Mutational analysis of a nanobody designed against an immunity protein 45 domain

The target, an immunity protein 45 domain-containing protein or one domain of it, had the sequence: MVKLIDFKENNICRGMVLRCKGKYPYEAIVDFLVCETPDSGAKTFQLIVISGFKAGAKYYQFPEESLPKDRSRYGLSTYWLRDNWYKYGYIDCPLEDVYIYESQVPTKFEL

The starting nanobody had the sequence: EVQLVESGGGLVQAGGSLRLSCAASGFTSNNWRATWYRQAPGKEREWVAAINEGGSTNYADSVKGRFTISRDNSKNTVYLQMNSLKPEDTAVYYCNVLLWDSSGRLSEYWGQGTQVTVSS

Folding the sequences together gives this model.
Amino acid sequence: MVKLIDFKENNICRGMVLRCKGKYPYEAIVDFLVCETPDSGAKTFQLIVISGFKAGAKYYQFPEESLPKDRSRYGLSTYWLRDNWYKYGYIDCPLEDVYIYESQVPTKFEL
Amino acid sequence: EVQLVESGGGLVQAGGSLRLSCAASGFTSNNWRATWYRQAPGKEREWVAAINEGGSTNYADSVKGRFTISRDNSKNTVYLQMNSLKPEDTAVYYCNVLLWDSSGRLSEYWGQGTQVTVSS
């Protein structure tokens, strides 16, 4: 995984994870999964907690400005998220301490 | 109807202090964030300080160590304590509030602004 400030892709796609230093009510590490919203209206992305006691809880929906200007729905604009972390991010974790990785699901089925 | 009312602006000499207040009304949840912005004549609006629902803060580099944002949930009010003021801090200061509902949907509100003038 790499630091968000060093992430080279233009988009942060659904299924990617932001790993942050956590504070109460989270554990020392909190992982946020980038998810599509189910709303048929304005279609943006939201974060869902996938670590610790709060796993499965919604965090917050990002505004439409978070999307790339071409209106693609591949993911959040990486540039926008960095510029707007101070307001819309998990600001208990400074931007320079945020890591990004692809969510990995076990692909082997064991009986 | 959500309303934001800023107060506490005024004229102060360089090195002085001011405390801005932003009183929010029209909602009962503590699930909100506040950001102070400022805009000097002929310049773009810039963020200054932000505070999340749990009280954690973030500051623009130009004000770090001099300004302190805080909140009082019992009054739905956010404050900006401005110390060691410089002429460069002269601007209209705006309060911005983000409010999320139980579905995670976002609403954004702006105050009218309060003038801060720092004389040399």

The site lay mostly in target loops, including K58 to Q61 and Y86 to P94, which mixed tyrosines with hydrophobic and charged side chains. Residues were numbered sequentially along each chain, without an antibody numbering scheme. All structures and binding effects described here were computed, and none was measured. Each step mutated the nanobody and was compared with the baseline, the best design up to that point.

The first step changed E to A at position 53, G to E at 104 and L to E at 106. E53, in CDR2, had hydrogen-bonded to and rested on target Y60; in CDR3, G104 had grazed target Q61 and L106 had lain against target P63. The variant was far less likely to bind, by the model, and was discarded. No reliable pose emerged, although losing the Y60 bond or placing a charge against proline could have been costly.

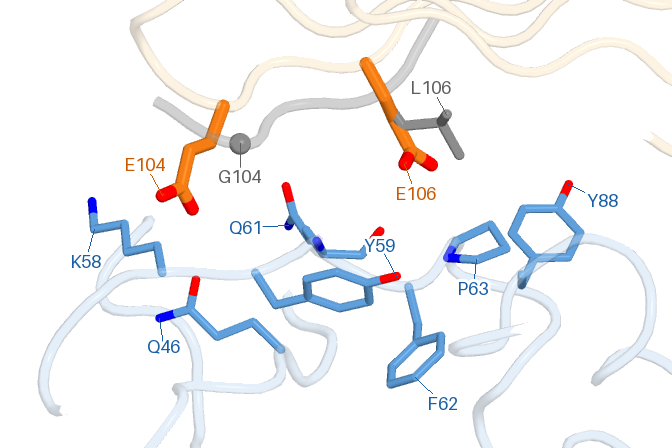
L106E and G104E near target Q61 and P63, laid onto the earlier pose, with old side chains gray, new ones orange and target residues blue. The close-ups each come from a single predicted structure, whose polar contacts are dashed; a bond that most other predictions lack is treated as absent in the text.

The second step changed G to R at position 54, which had no lasting contact, and W to F at 100, which had lain on target Y60 and bonded to the Q61 backbone. The pair was predicted to stabilize the complex and became the baseline. R54 formed a salt bridge with target D92, while F100 stayed on Y60. Pairing with an available negative charge was a plausible benefit, though the mutations were not tested separately.

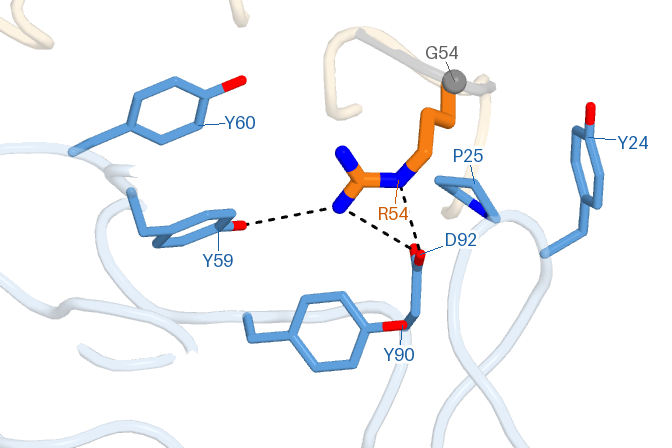
G54R beside target Y59, Y90 and D92.

Next came S to N at position 56, L to Y at 98 and L to Y at 106. S56 had bonded to target D92, L98 had sat against target K87 and Y88, and L106 by now touched Y88. Together they were predicted to destabilize the complex greatly and were dropped. No dependable pose was found; two new rings may have crowded Y88.

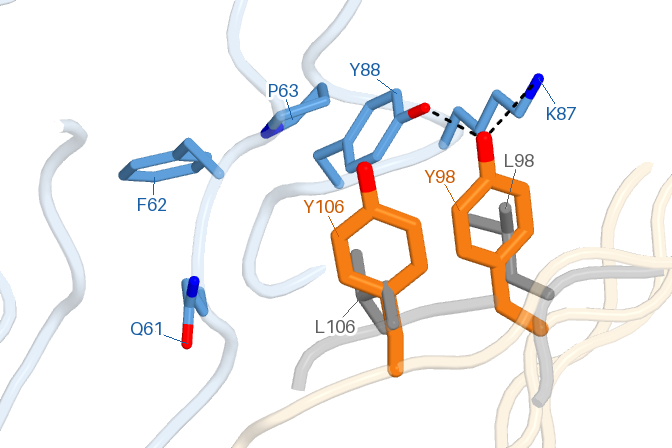
L98Y and L106Y near target K87 and Y88.

The fourth step changed L to V at position 98, against target K87 and Y88, and S to Q at 103, whose backbone had bonded to target Q46. Binding became much less likely, by the model, so the baseline stood. V98 scarcely reached its partners, Q103 had no lasting contact, and framework Y37 lost its hydrogen bonds to target Y86 and K87. Valine was probably too short to fill the space.

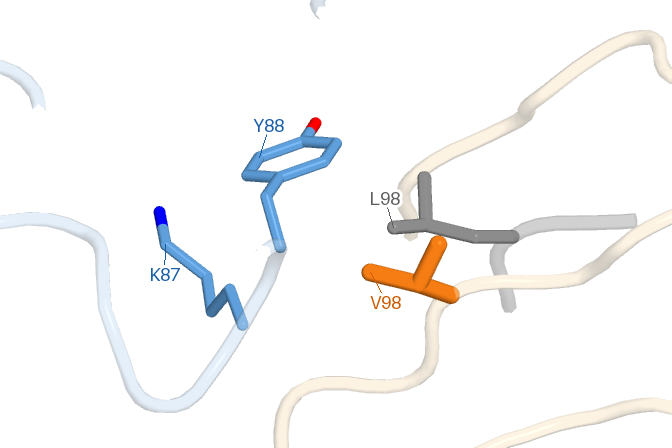
L98V beside target K87 and Y88.

The fifth step changed T to V at position 35 in CDR1 and N to Q at 58 in CDR2. T35 had only brushed target Y86 and K87, and N58 target Y86 and I91. This design was more likely to bind, by the model, and both mutations were kept. V35 nestled against Y86 and K87, and Q58 lay on I91 and bonded to its backbone. A nonpolar group at 35 and longer reach at 58 may each have helped.

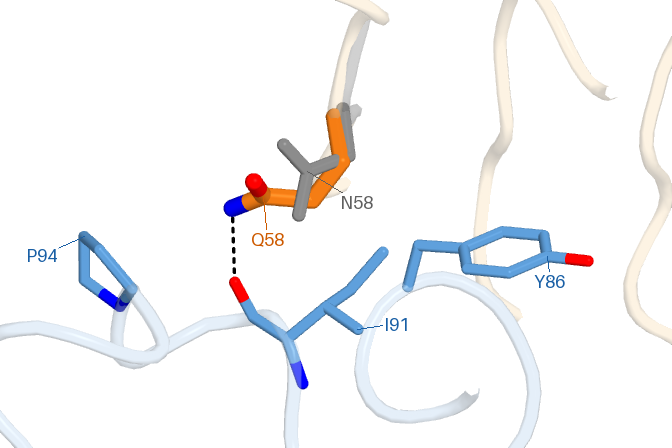
N58Q near target Y86, I91 and P94.

The sixth step changed E to S at position 53 and F to L at 100, both of which had contacted target Y60. The mutations were predicted to destabilize the complex and were rejected. The nanobody shifted, with S53 bonding to target I91 and D92 and L100 moving to target P25, Y59 and I91. Both had left Y60, suggesting that it helped to fix the orientation.

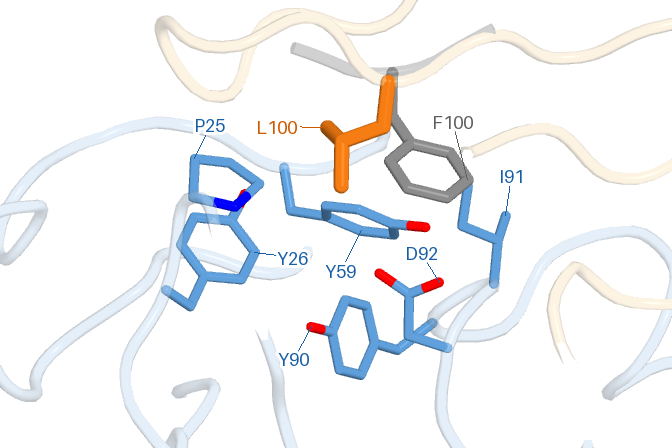
F100L near target P25, Y59 and I91, with the old binder laid onto the new pose.

The seventh step introduced E to L at position 53, the hydrogen-bond partner of target Y60, and R to L at 105, which had skimmed target Q61. A large predicted destabilization left the baseline in place. Both leucines made only marginal contact. Leucine could not accept a bond from the tyrosine hydroxyl, which probably contributed.

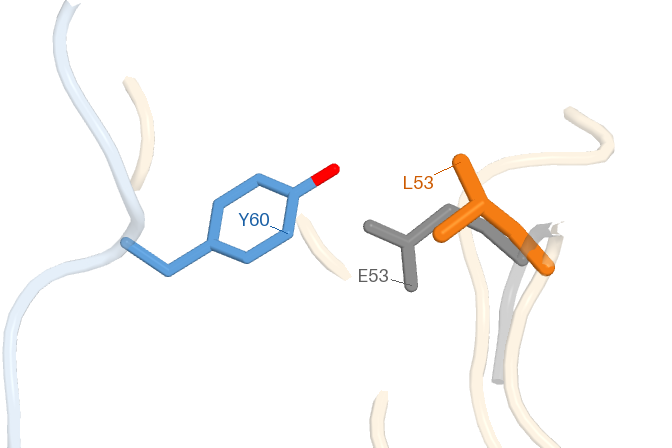
E53L beside target Y60.

The eighth step turned to CDR1, with R to L at position 33 and V to M at 35. R33 had lain on target Y60 and bonded to Y59 and the backbone of K87 and G89; V35 had touched target Y86 and K87. By the model, the variant was far less likely to bind, and it was set aside. Without a credible pose, lost polar bonds could not be distinguished from crowding by methionine.

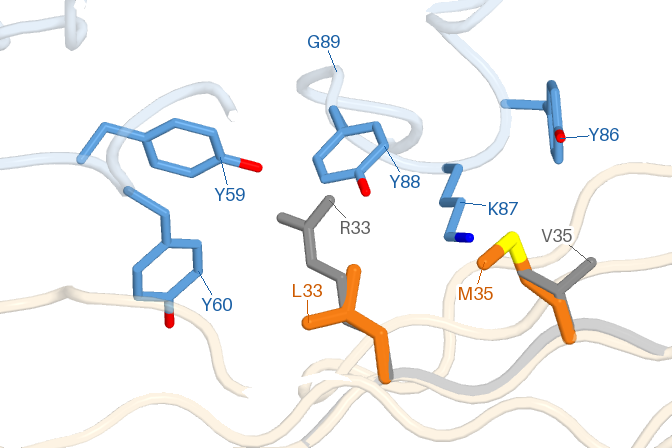
R33L and V35M near target Y59, Y86 and K87, laid onto the earlier pose.

The same residues, with the same contacts, were then changed from R to F at position 33 and V to R at 35. These mutations were predicted to destabilize the complex severely and were not retained. Again no pose was reliable. Arginine at 35 would have placed a long, positive side chain beside target K87, probably a poor match in size and charge.

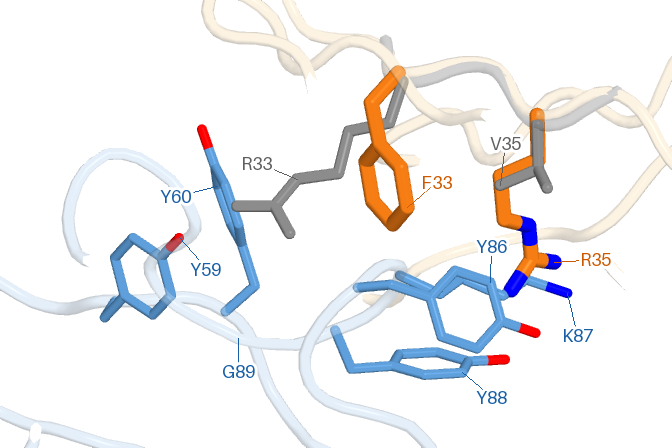
R33F and V35R near target Y59, Y86 and K87, laid onto the earlier pose.

The tenth step combined E to D at position 53 and F to Y at 100, both on target Y60, with S to F at 56, which had bonded to target D92. Predicted stability was essentially unchanged, and the baseline stayed. D53 kept the hydrogen bond and Y100 the ring contact. F56 gave up its bond but lay against target K23, I91 and D92, perhaps an even exchange.

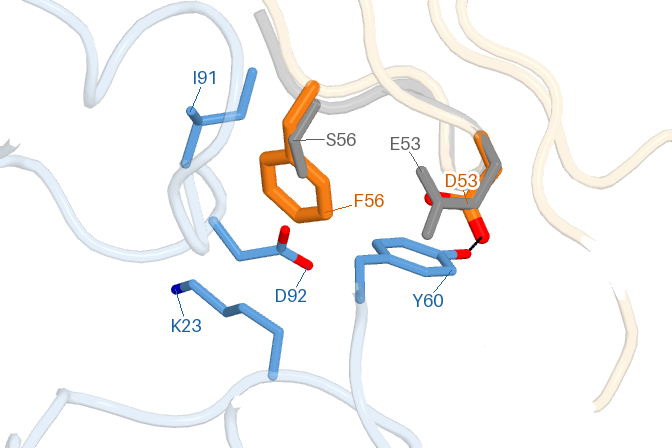
S56F and E53D near target K23, Y60, I91 and D92.

The eleventh step changed S to N at position 56, against target D92, and F to L at 100, against target Y60. The result was less likely to bind, by the model, and was discarded. Both new residues kept those partners, but nanobody E53 no longer rested on Y60. Leucine may have supported this patch less well than a ring.

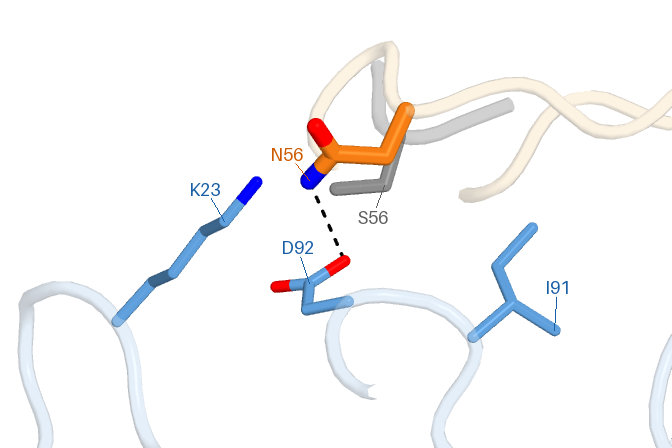
S56N near target K23, I91 and D92.

The twelfth step changed R to I at position 33, N to F at 52 and R to Y at 105. R33 had contacted target Y59, Y60, K87 and G89, N52 had touched target I91 and bonded to D92, and R105 had grazed target Q61. The set was predicted to destabilize the complex sharply and was dropped. No trustworthy pose remained to explain why.

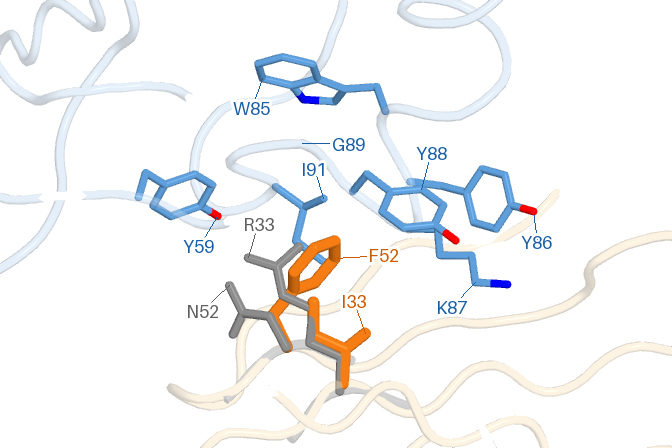
R33I and N52F near target Y59, K87 and I91, laid onto the earlier pose.

The thirteenth step paired R to I at position 33, with its same prior contacts, with Q to R at 58 and L to Y at 106. Q58 had engaged target I91, and L106 target Y88. This combination was predicted to stabilize the complex and became the baseline. I33 rested on target K87, R58 stretched across target Y86, I91 and P94 while keeping the backbone bond, and Y106 added a hydrogen bond to Y88. Nanobody R105 also gained a salt bridge with target D39, and R54 bonded to target Y59, perhaps replacing R33. No mutation could be credited alone, but I33 and Y106 were evidently tolerable here, shifting suspicion for the twelfth and third steps toward their companions.

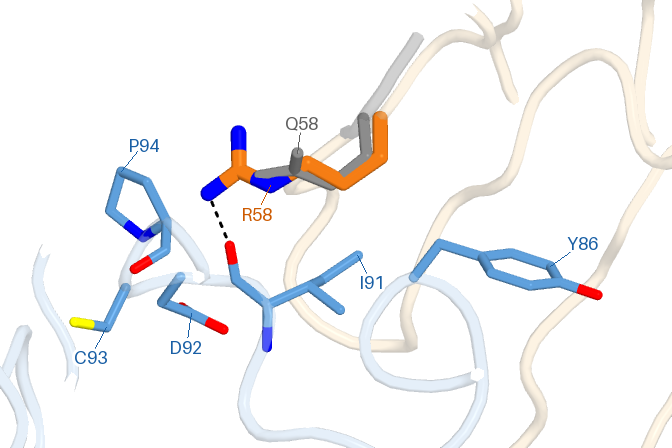
Q58R near target Y86, I91 and P94.

The fourteenth step changed S to A at position 103, whose backbone had bonded to target Q46, and Y to L at 106, which had bonded to and lain on target Y88. The model made binding far less likely, and neither was kept. A103 only brushed target K58, and L106 touched Y88 without a hydrogen bond. Either lost bond could have loosened CDR3.

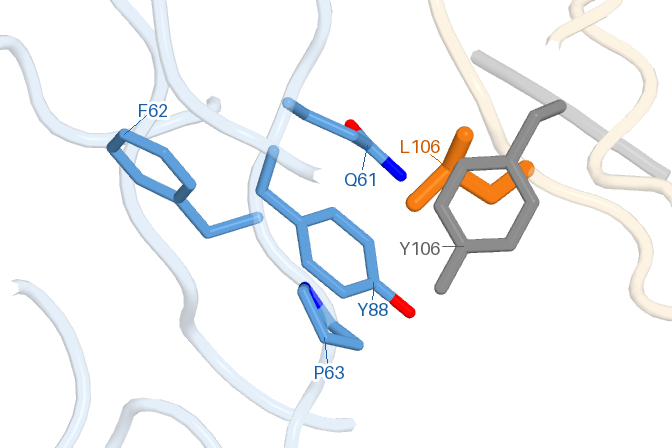
Y106L near target P63 and Y88.

The fifteenth step changed N to S at position 52, against target I91 and D92, and S to L at 102, which had skimmed target K58. Both were rejected, as the pair was predicted to destabilize the complex. Their own contacts were unchanged and explained little, although nanobody R54 lost its hold on target Y59 and Y90.

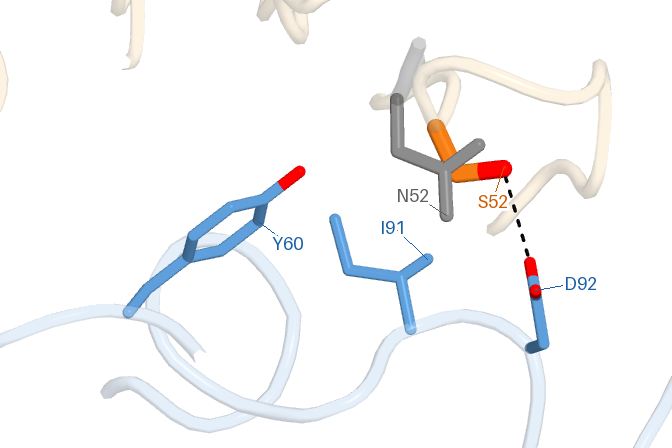
N52S near target Y60, I91 and D92.

The sixteenth step combined N to S at position 52, against target I91 and D92, with F to W at 100, on target Y60. The variant was less likely to bind, by the model, and was not adopted. Both residues kept their partners, but R54 again left target Y59 and Y90. This repeated loss suggested that N52 helped to position R54.

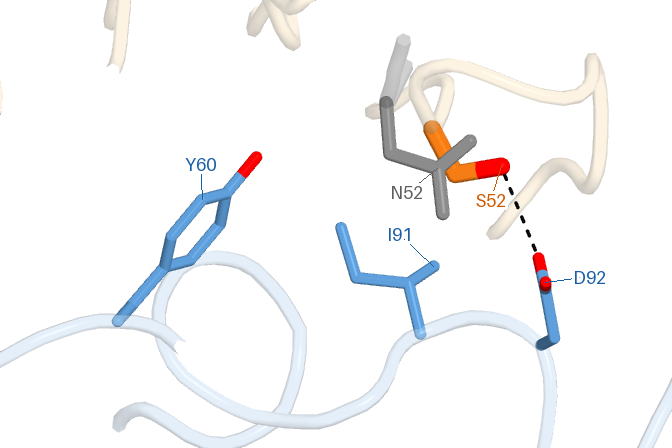
N52S beside target I91 and D92, with Y60 also drawn.

The best design was therefore that of the thirteenth step, carrying R33I, T35V, G54R, N58R, W100F and L106Y. It had a confidently modelled interface and was predicted to be far more likely to bind than the starting nanobody.

Its sequence was: EVQLVESGGGLVQAGGSLRLSCAASGFTSNNWIAVWYRQAPGKEREWVAAINERGSTRYADSVKGRFTISRDNSKNTVYLQMNSLKPEDTAVYYCNVLLFDSSGRYSEYWGQGTQVTVSS

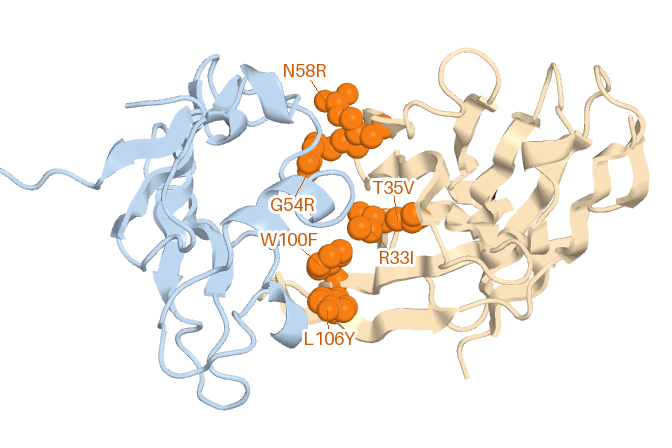
The final complex, with the target pale blue, the nanobody pale orange and side chains that differ from the start as orange spheres.

Around target Y86, K87 and Y88, the predictions favored closely fitting hydrophobic side chains (I33, V35, L98 and framework W47) alongside polar partners: Y37, N96 and acidic E108 for K87, and Y106 for Y88. Target Y60 was best served by an acidic residue at nanobody position 53 and phenylalanine or tyrosine at 100. Near target I91 and D92, the favored arrangement was N52, S56 and arginines at 54 and 58, supplying a salt bridge, hydrogen bonds and long nonpolar stems. In CDR3, the S103 backbone met target Q46 and R105 paired with target D39. The predictions argued against long side chains at 35, resizing L98, removing the acid at 53, leucine at 100, and replacing N52 or S103, although each of these was tested only alongside other mutations.